The target was a bacterial CopG family transcriptional regulator.

Target sequence: MGKLDTPLPANYLSAIQQLVDKRNAQAMQEQKRFFARDLHEEALAELIQRAEAGEPIIFMATPASRASRRTLWVDEKLKAGVDHLAMLHGVTRSAVVWTALHGYLERRDALRGAIAA

Starting antibody Fv, numbered sequentially along each chain: VH: EVQLVESGGGLVQPGGSLRLSCAASGFQLNMFRMNWVRQAPGKGLEWVGEIRTFLSDYTTHYAESVKGRFTISRDDSKNSLYLQMNSLKTEDTAVYYCARLRFGAVRGNNDPLRDEPWGQGTTVTVSS VL: DIVMTQTPLSLSVTPGQPASISCKSSQSLLYRGGFTFLNWVLQKPGQSPQRLIYELSKRDSGVPDRFSGSGSGTDFTLKISRVEAEDVGVYYCMQTRSGITFGQGTKLEIK

The two are predicted to dock like this:
């Protein structure tokens, strides 16, 4: 497992939990429970795949406040991908993780219903 | 010092095969998508193909003119890139370069490996 | 894919005078966020190519400020404000938005 650290505002934590809950409510056929870590890994994999395809990535600045820092435990290959993108583009690992999570949630319209803490 | 050195060029008959190598030094090849570019005598630059990193399971893409005949591979443990050329035609006669040719949005990082080096090239001549 | 067309294909310039090279793409190279995936590459006589300009207008390390790139989504210009003898070579525009394609090249010579 690879360790990543990022600030996550309360509305993002809430949106992530809502998508996790929705995924589990729909998972009758799969028989496998979906966790927040699975969402984190999907988001990172999506960003890495887009970058490898040559798609332009607009990296976001992390939130100015650091009140809600979270540790993310992800597969080693995904950790290596985050490290690689951070080095290649001259941004922090947190910026890569933040950009991946934001993009994932935005594409699923998950931030619209989230409540800012 | 960042360097790319191509080798393996030579004279080959139409329908023949040739394998080119590119040795990288001064940077970690596994960090970069890599490309082959060629230049026919007296002509401009033509992209041949690319190979991506382990993050995308070394996916490759080719120019239409070489698709099905050329195969790009890499060995990151040897810091080396390869071009296998089969069913060679006279129009494949060119100097072949390996190059990084970074893609995507670029930022203002002061990375000393930001220079986009090209090798000196290796000459492939396809004639009877 | 994306076709890149350069004009002129040959240019002869008196030292100290400006030079201008045009490049047109068959599709927009503009991406959201204002990024433009247009590059300029120089191949000096007897040398391998080297990149001069990336992201439309950004100079690579060591490139003199007399070189400038500009343009829109499909129309691009490389300008040299005062041509020097060391600027001789073939200039290529290169797109990296979708695959890679080069223009035909513009040979710059000194009168």
């Amino acid at each position: 497992m690879g360790k990543l650290d990022t600030p996550l505002p309360a509305n993002y934590l809430s949106a992530i939990q809502q998508l996790v809950d929705k995924r589990n409510a729909q998972a009758m056929q799969e028989q496998k429970r979906f966790f927040a870590r699975d969402l984190h890994e999907e988001a990172l994999a999506e960003l890495i795949q887009r970058a490898e395809a040559g798609e332009p990535i607009i990296f976001m600045a992390t939130p100015a406040s650091r009140a809600s820092r979270r540790t993310l435990w992800v597969d080693e290959k995904l950790k290596a991908g985050v490290d690689h993108l951070a080095m290649l583009h001259g941004v922090t690992r947190s910026a890569v993780v933040w950009t991946a999570l934001h993009g994932y949630l935005e594409r699923r319209d998950a931030l619209r219903g989230a409540i800012a803490a | 010092e960042v360097q790319l050195v191509e080798s393996g060029g030579g004279l080959v008959q139409p329908g023949g095969s040739l394998r080119l190598s590119c040795a990288a030094s001064g940077f970690q090849l596994n960090m970069f998508r890599m490309n082959w570019v060629r230049q026919a005598p007296g002509k401009g630059l033509e992209w041949v193909g690319e190979i991506r990193t382990f993050l995308s399971d070394y996916t490759t893409h080719y120019a239409e003119s070489v698709k099905g005949r050329f195969t790009i591979s890499r060995d990151d443990s040897k810091n080396s890139l390869y071009l296998q050329m089969n069913s060679l035609k006279t129009e494949d006669t060119a100097v072949y370069y390996c190059a990084r040719l970074r893609f995507g949005a670029v930022r203002g990082n002061n990375d000393p490996l930001r220079d986009e080096p090209w090798g000196q090239g290796t000459t492939v001549t396809v004639s009877s | 894919d994306i076709v890149m067309t350069q004009t002129p294909l040959s240019l002869s310039v008196t030292p100290g005078q400006p030079a201008s090279i045009s490049c047109k793409s068959s599709q927009s190279l503009l991406y959201r966020g204002g990024f433009t995936f247009l590059n300029w590459v120089l191949q000096k006589p007897g040398q391998s190519p080297q990149r001069l300009i990336y992201e439309l207008s950004k100079r690579d390390s060591g490139v003199p400020d007399r070189f400038s790139g500009s343009g829109s989504g499909t129309d691009f210009t490389l300008k040299i404000s005062r041509v020097e003898a060391e600027d001789v070579g073939v200039y290529y525009c290169m797109q990296t938005r979708s695959g890679i394609t080069f223009g035909q090249g513009t040979k710059l010579e000194i009168k």

Nothing was measured in a lab: every structure and outcome here was a computed prediction.

The first design combined VH M31F, VH L55I and VL F37Y. VH Met31 had rested against target His84 and Met87, with a backbone hydrogen bond to His84. VH Leu55 had sat among target Ile48, Glu52, Gly81 and His84, and VL Phe37 against target Pro56. The combination was notable for impairing predicted binding, and the starting design stayed. The variant could not be placed reliably on the target, so its contacts offered no explanation.

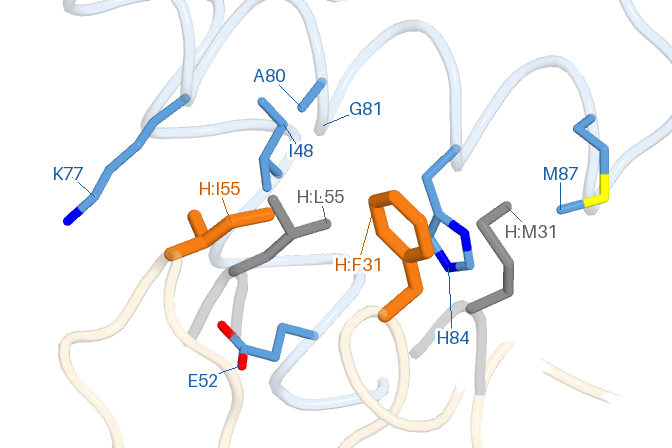
VH L55I and M31F near target Ile48, Glu52, His84 and Met87, with old side chains gray, new ones orange and target residues blue. In every panel, a dashed line is a polar contact in that particular model; the text counts only contacts that most of the models share.

Next came VH F32Y and R107Q. VH Phe32 had leaned on target Leu88, while VH Arg107, in CDR-H3, had lain against target His89 and hydrogen-bonded to the backbone of Leu88 and His89. Carrying both mutations, the binder was predicted to be about as strong as before, and neither was kept. VH Tyr32 only grazed Leu88, while VH Gln107 hydrogen-bonded to target Phe59 and His89 through backbone atoms, perhaps replacing what arginine had supplied.

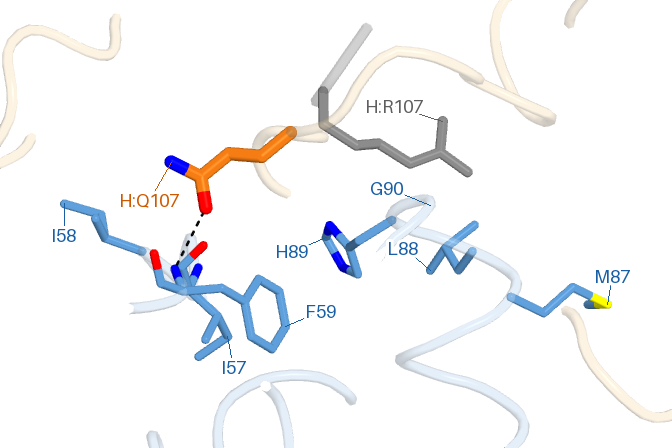
VH R107Q beside target Phe59, Leu88 and His89.

VH L55I was then paired with VH A105L, changing the leucine beside target Ile48 and an alanine that skimmed target Pro56, Ile57 and His89. With these mutations, recognition of the target was expected to deteriorate sharply, and they were dropped. No dependable complex emerged to show which was responsible.

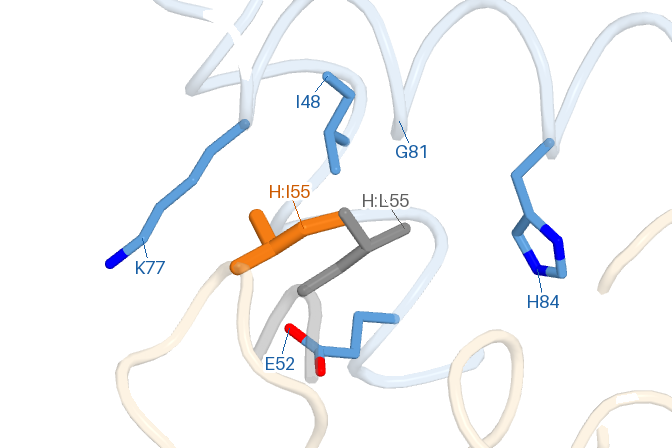
VH L55I among target Ile48, Glu52, Lys77, Gly81 and His84.

Another design joined VH M31F, at the contact with target His84, to VH F54E. In CDR-H2, Phe54 had touched target Ala80 and made a backbone hydrogen bond to target Lys77. For this binder, the pair greatly hindered predicted binding and was discarded. Its position on the target was too uncertain to suggest why.

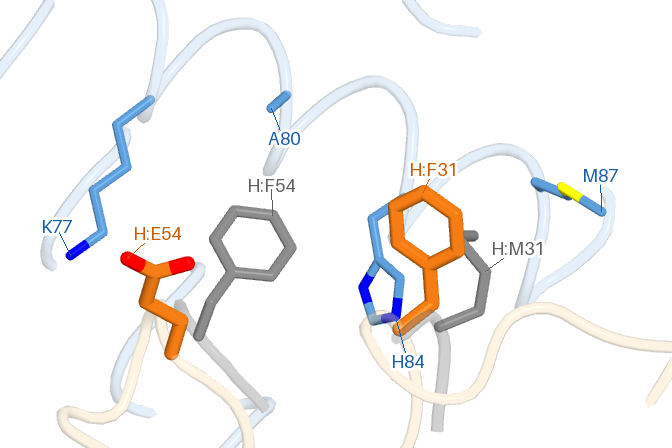
VH M31F and F54E, laid onto the earlier design's pose, near target Lys77, Ala80, His84 and Met87.

VH N30Q and R107K changed an asparagine that brushed target His84 and the arginine bonded to target Leu88 and His89. One would have expected this variant to bind about as tightly as the best design so far, which stayed. VH Gln30 remained marginal, VH Lys107 made no lasting contact, and VH Leu113 settled against target Leu88. The arginine's hydrogen bonds therefore seemed replaceable.

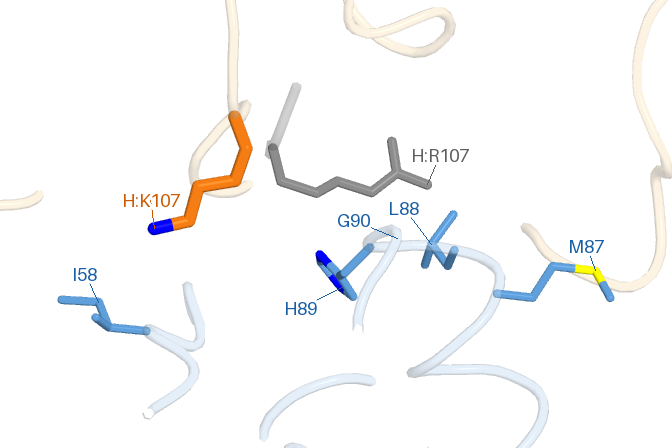
VH R107K near target Ile58, Leu88 and His89.

VH M31F was next combined with VH D57N, replacing the methionine on target His84 and an aspartate that formed a salt bridge with target Lys77. The pair drew attention for impairing modelled binding, and it was set aside. Losing the charge pair may have contributed, but there was no trustworthy structure to support that inference.

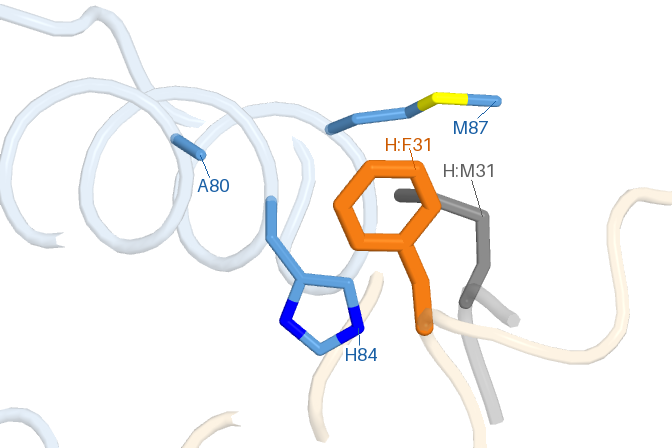
VH M31F, laid onto the earlier design's pose, beside target Ala80, His84 and Met87.

The following design carried VH M31F, T53S and R107Q. VH Thr53 had pressed against target Glu52 and hydrogen-bonded to it through both backbone and side chain; VH Met31 and Arg107 had contacted target His84 and His89, respectively. Carrying all three mutations, the binder was predicted to be stronger, and it became the best design so far.

VH Phe31 lay against target Ala80 and His84, VH Ser53 kept both hydrogen bonds, and VH Gln107 just reached target Ile58. VH Phe32 shifted from target Leu88 to His84, while VH Leu113 took up Leu88. The smaller serine may have let the loops settle with two aromatic rings against the histidine, although no mutation could be credited alone.

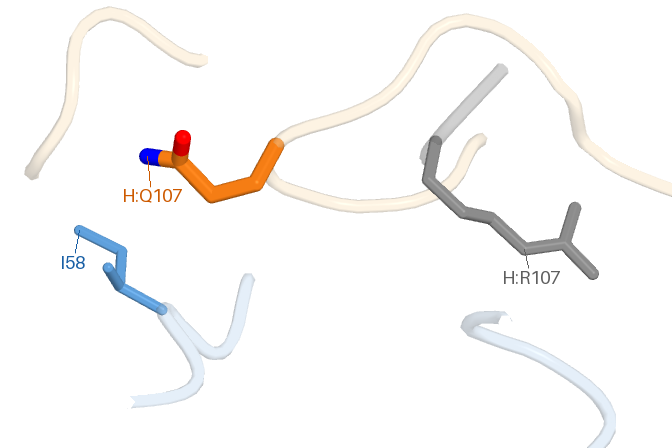
VH R107Q near target Ile58, with the old binder laid onto the new pose.

Onto that background went VH F54E and N109K. VH Phe54 now rested on target Lys77, and VH Asn109 had no stable partner on the target. With these mutations, recognition was expected to improve, and both were carried forward.

VH Glu54 stayed against Lys77 and formed a salt bridge with it, while VH Asp57 lost its own. VH Arg33 regained a hydrogen bond to the backbone of target Glu52, and VH Lys109 remained unengaged. The new charge pair was a plausible contributor, but F54E had fared badly with M31F alone, so any benefit seemed to depend on the surrounding sequence.

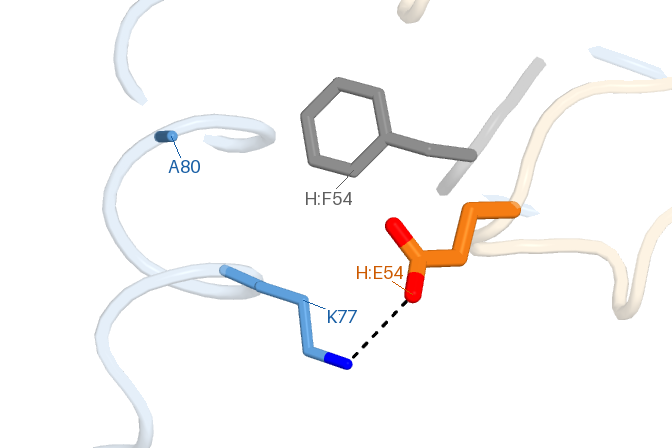
VH F54E beside target Lys77 and Ala80.

VH F32L and S53N replaced a ring on target His84 and the serine bonded to target Glu52. For this binder, they severely hindered predicted binding and were rejected. VH Leu32 left His84, and VH Asn53 lay against Glu52 but kept only the backbone hydrogen bond. New CDR-H3 contacts apparently could not make up for the missing ring contact, hydroxyl bond or both.

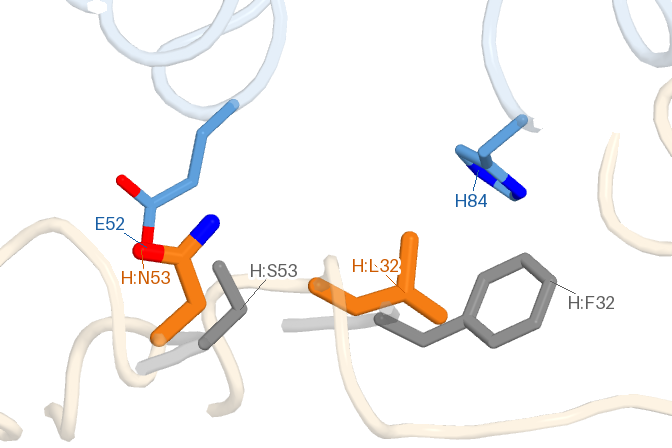
VH S53N and F32L with target Glu52 and His84.

VH R52S came with VL Y31H. VH Arg52 had lain along target Glu52 and Ala53, and VL Tyr31 along target Glu55 and Pro56. One would have expected this variant to bind roughly as tightly as the best design so far, and it was not adopted. Both new side chains made only glancing contact. However, VH Arg33 formed a salt bridge with target Glu52, VH Arg102 reached target Ala53, and VL Glu55 met target Pro56, which suggested that neighbours compensated.

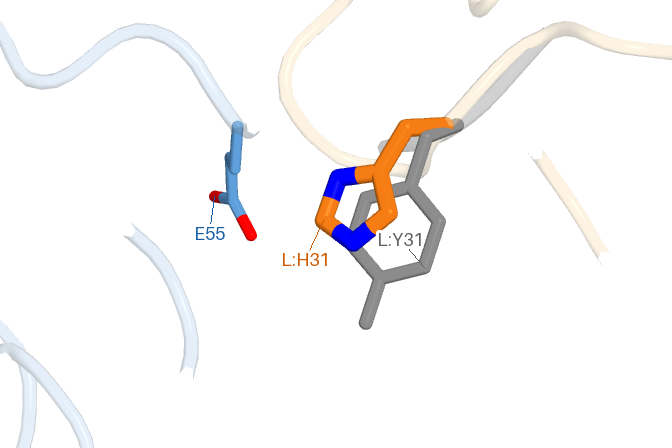
VL Y31H near target Glu55, with the old binder laid onto the new pose.

The next mutations were VH L55Q and G108Q. VH Leu55 had contacted target Ile48 and Lys77, with a backbone hydrogen bond to Gln49, while VH Gly108 had scarcely reached target His89. This pair was of interest because it impaired predicted binding, and it was dropped.

VH Gln55 still touched Ile48 and bonded to the backbone of Lys77, and VH Gln108 bonded to the backbone of target Met87 and Leu88. Meanwhile, the Lys77 salt bridge passed from VH Glu54 back to VH Asp57. That rearrangement, or a polar amide beside hydrophobic Ile48, may have outweighed the added hydrogen bonds.

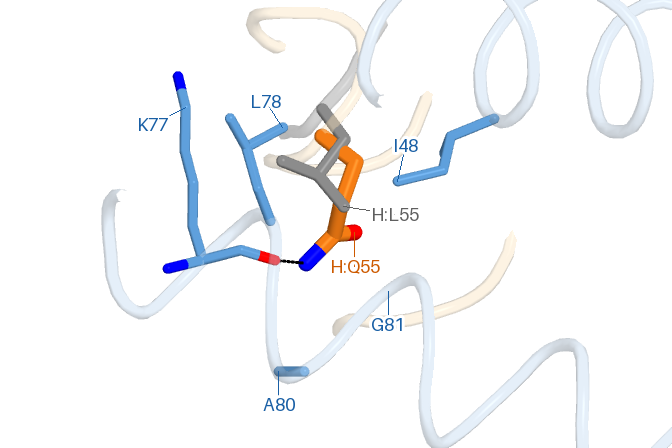
VH L55Q among target Ile48, Lys77, Leu78 and Gly81.

VH R52I and S56K altered the arginine against target Glu52 and Ala53 and a serine hydrogen-bonded to the same glutamate. Carrying them, the binder was predicted to be far weaker, and neither was kept. No reliable structure resulted. Since VH Arg52 had been replaced before without evident cost, a bulky lysine at VH position 56 was a reasonable suspect, though the isoleucine could not be cleared.

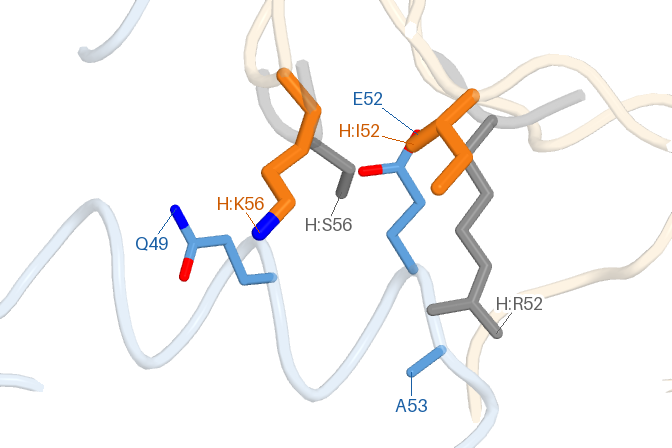
VH R52I and S56K near target Gln49, Glu52 and Ala53.

VH A105L was then tried with VL F37M. VH Ala105 had skimmed target Pro56 and His89, and VL Phe37 had covered target Gly54 and Pro56. With these mutations, recognition was expected to deteriorate greatly, and both were discarded. VH Leu105 reached Pro56, but VL Met37 only brushed Gly54, and VH Val106 lost target Leu88. The larger leucine may have displaced CDR-H3, or the target loop may have preferred a flat ring.

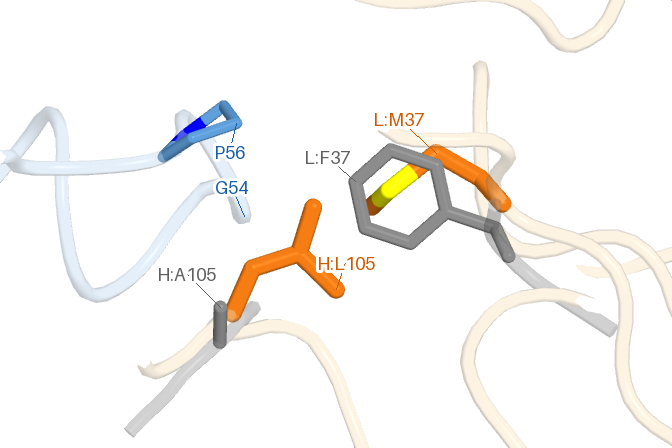
VH A105L and VL F37M beside target Gly54 and Pro56.

VH L55I and VL F37Y revisited the leucine on target Ile48 and Lys77 and the ring over target Gly54 and Pro56. For this binder, the pair helped predicted binding and was kept.

VH Ile55 nestled against target Ala45 and Ile48, retaining the backbone bond to Gln49. VL Tyr37 rested on Gly54 and hydrogen-bonded to its backbone. A branched hydrophobic side chain plausibly suited the helix, and a hydroxyl the loop's backbone. Yet both mutations had been in the unsuccessful first design, so their value probably depended on the intervening changes.

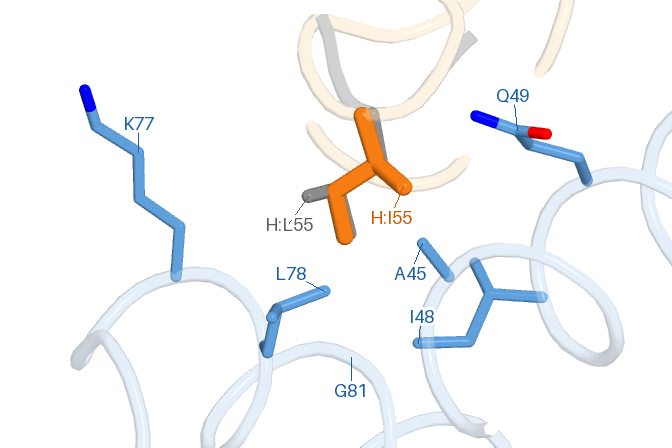
VH L55I among target Ala45, Ile48, Gln49 and Lys77.

That design was the best overall, predicted to bind far better than the start. It carried VH M31F, T53S, F54E, L55I, R107Q and N109K, together with VL F37Y.

Final design: VH: EVQLVESGGGLVQPGGSLRLSCAASGFQLNFFRMNWVRQAPGKGLEWVGEIRSEISDYTTHYAESVKGRFTISRDDSKNSLYLQMNSLKTEDTAVYYCARLRFGAVQGKNDPLRDEPWGQGTTVTVSS VL: DIVMTQTPLSLSVTPGQPASISCKSSQSLLYRGGFTYLNWVLQKPGQSPQRLIYELSKRDSGVPDRFSGSGSGTDFTLKISRVEAEDVGVYYCMQTRSGITFGQGTKLEIK

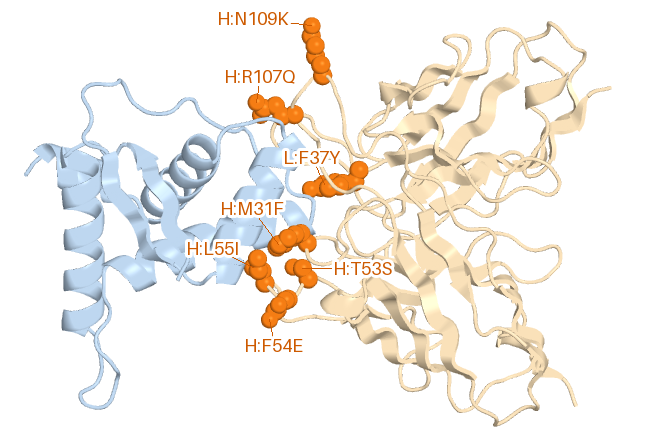
The whole final complex, with the target pale blue, the binder pale orange and side chains that differ from the start as orange spheres.

The predictions favored small hydroxyl side chains at VH 53 and 56 to hydrogen-bond with target Glu52, supported by VH Arg33. Beside them, they favored an acid at VH 54 for target Lys77 and a branched hydrophobic residue at VH 55 for target Ala45 and Ile48. Aromatic rings at VH 31 and 32 suited target His84, and tyrosine at VL 37 suited target Gly54. VL Tyr31 and Phe35 covered target Pro56, while nonpolar VH Val106, Pro112 and Leu113 covered target Leu88. VH 107 tolerated several long polar side chains.

The predictions disfavored designs with asparagine at VH 53, lysine at VH 56, glutamine at VH 55, or leucine at VH 32 or 105. Each was tested only in combination, and since several mutations in the best design had first appeared in losing ones, these preferences were best read as dependent on their surroundings.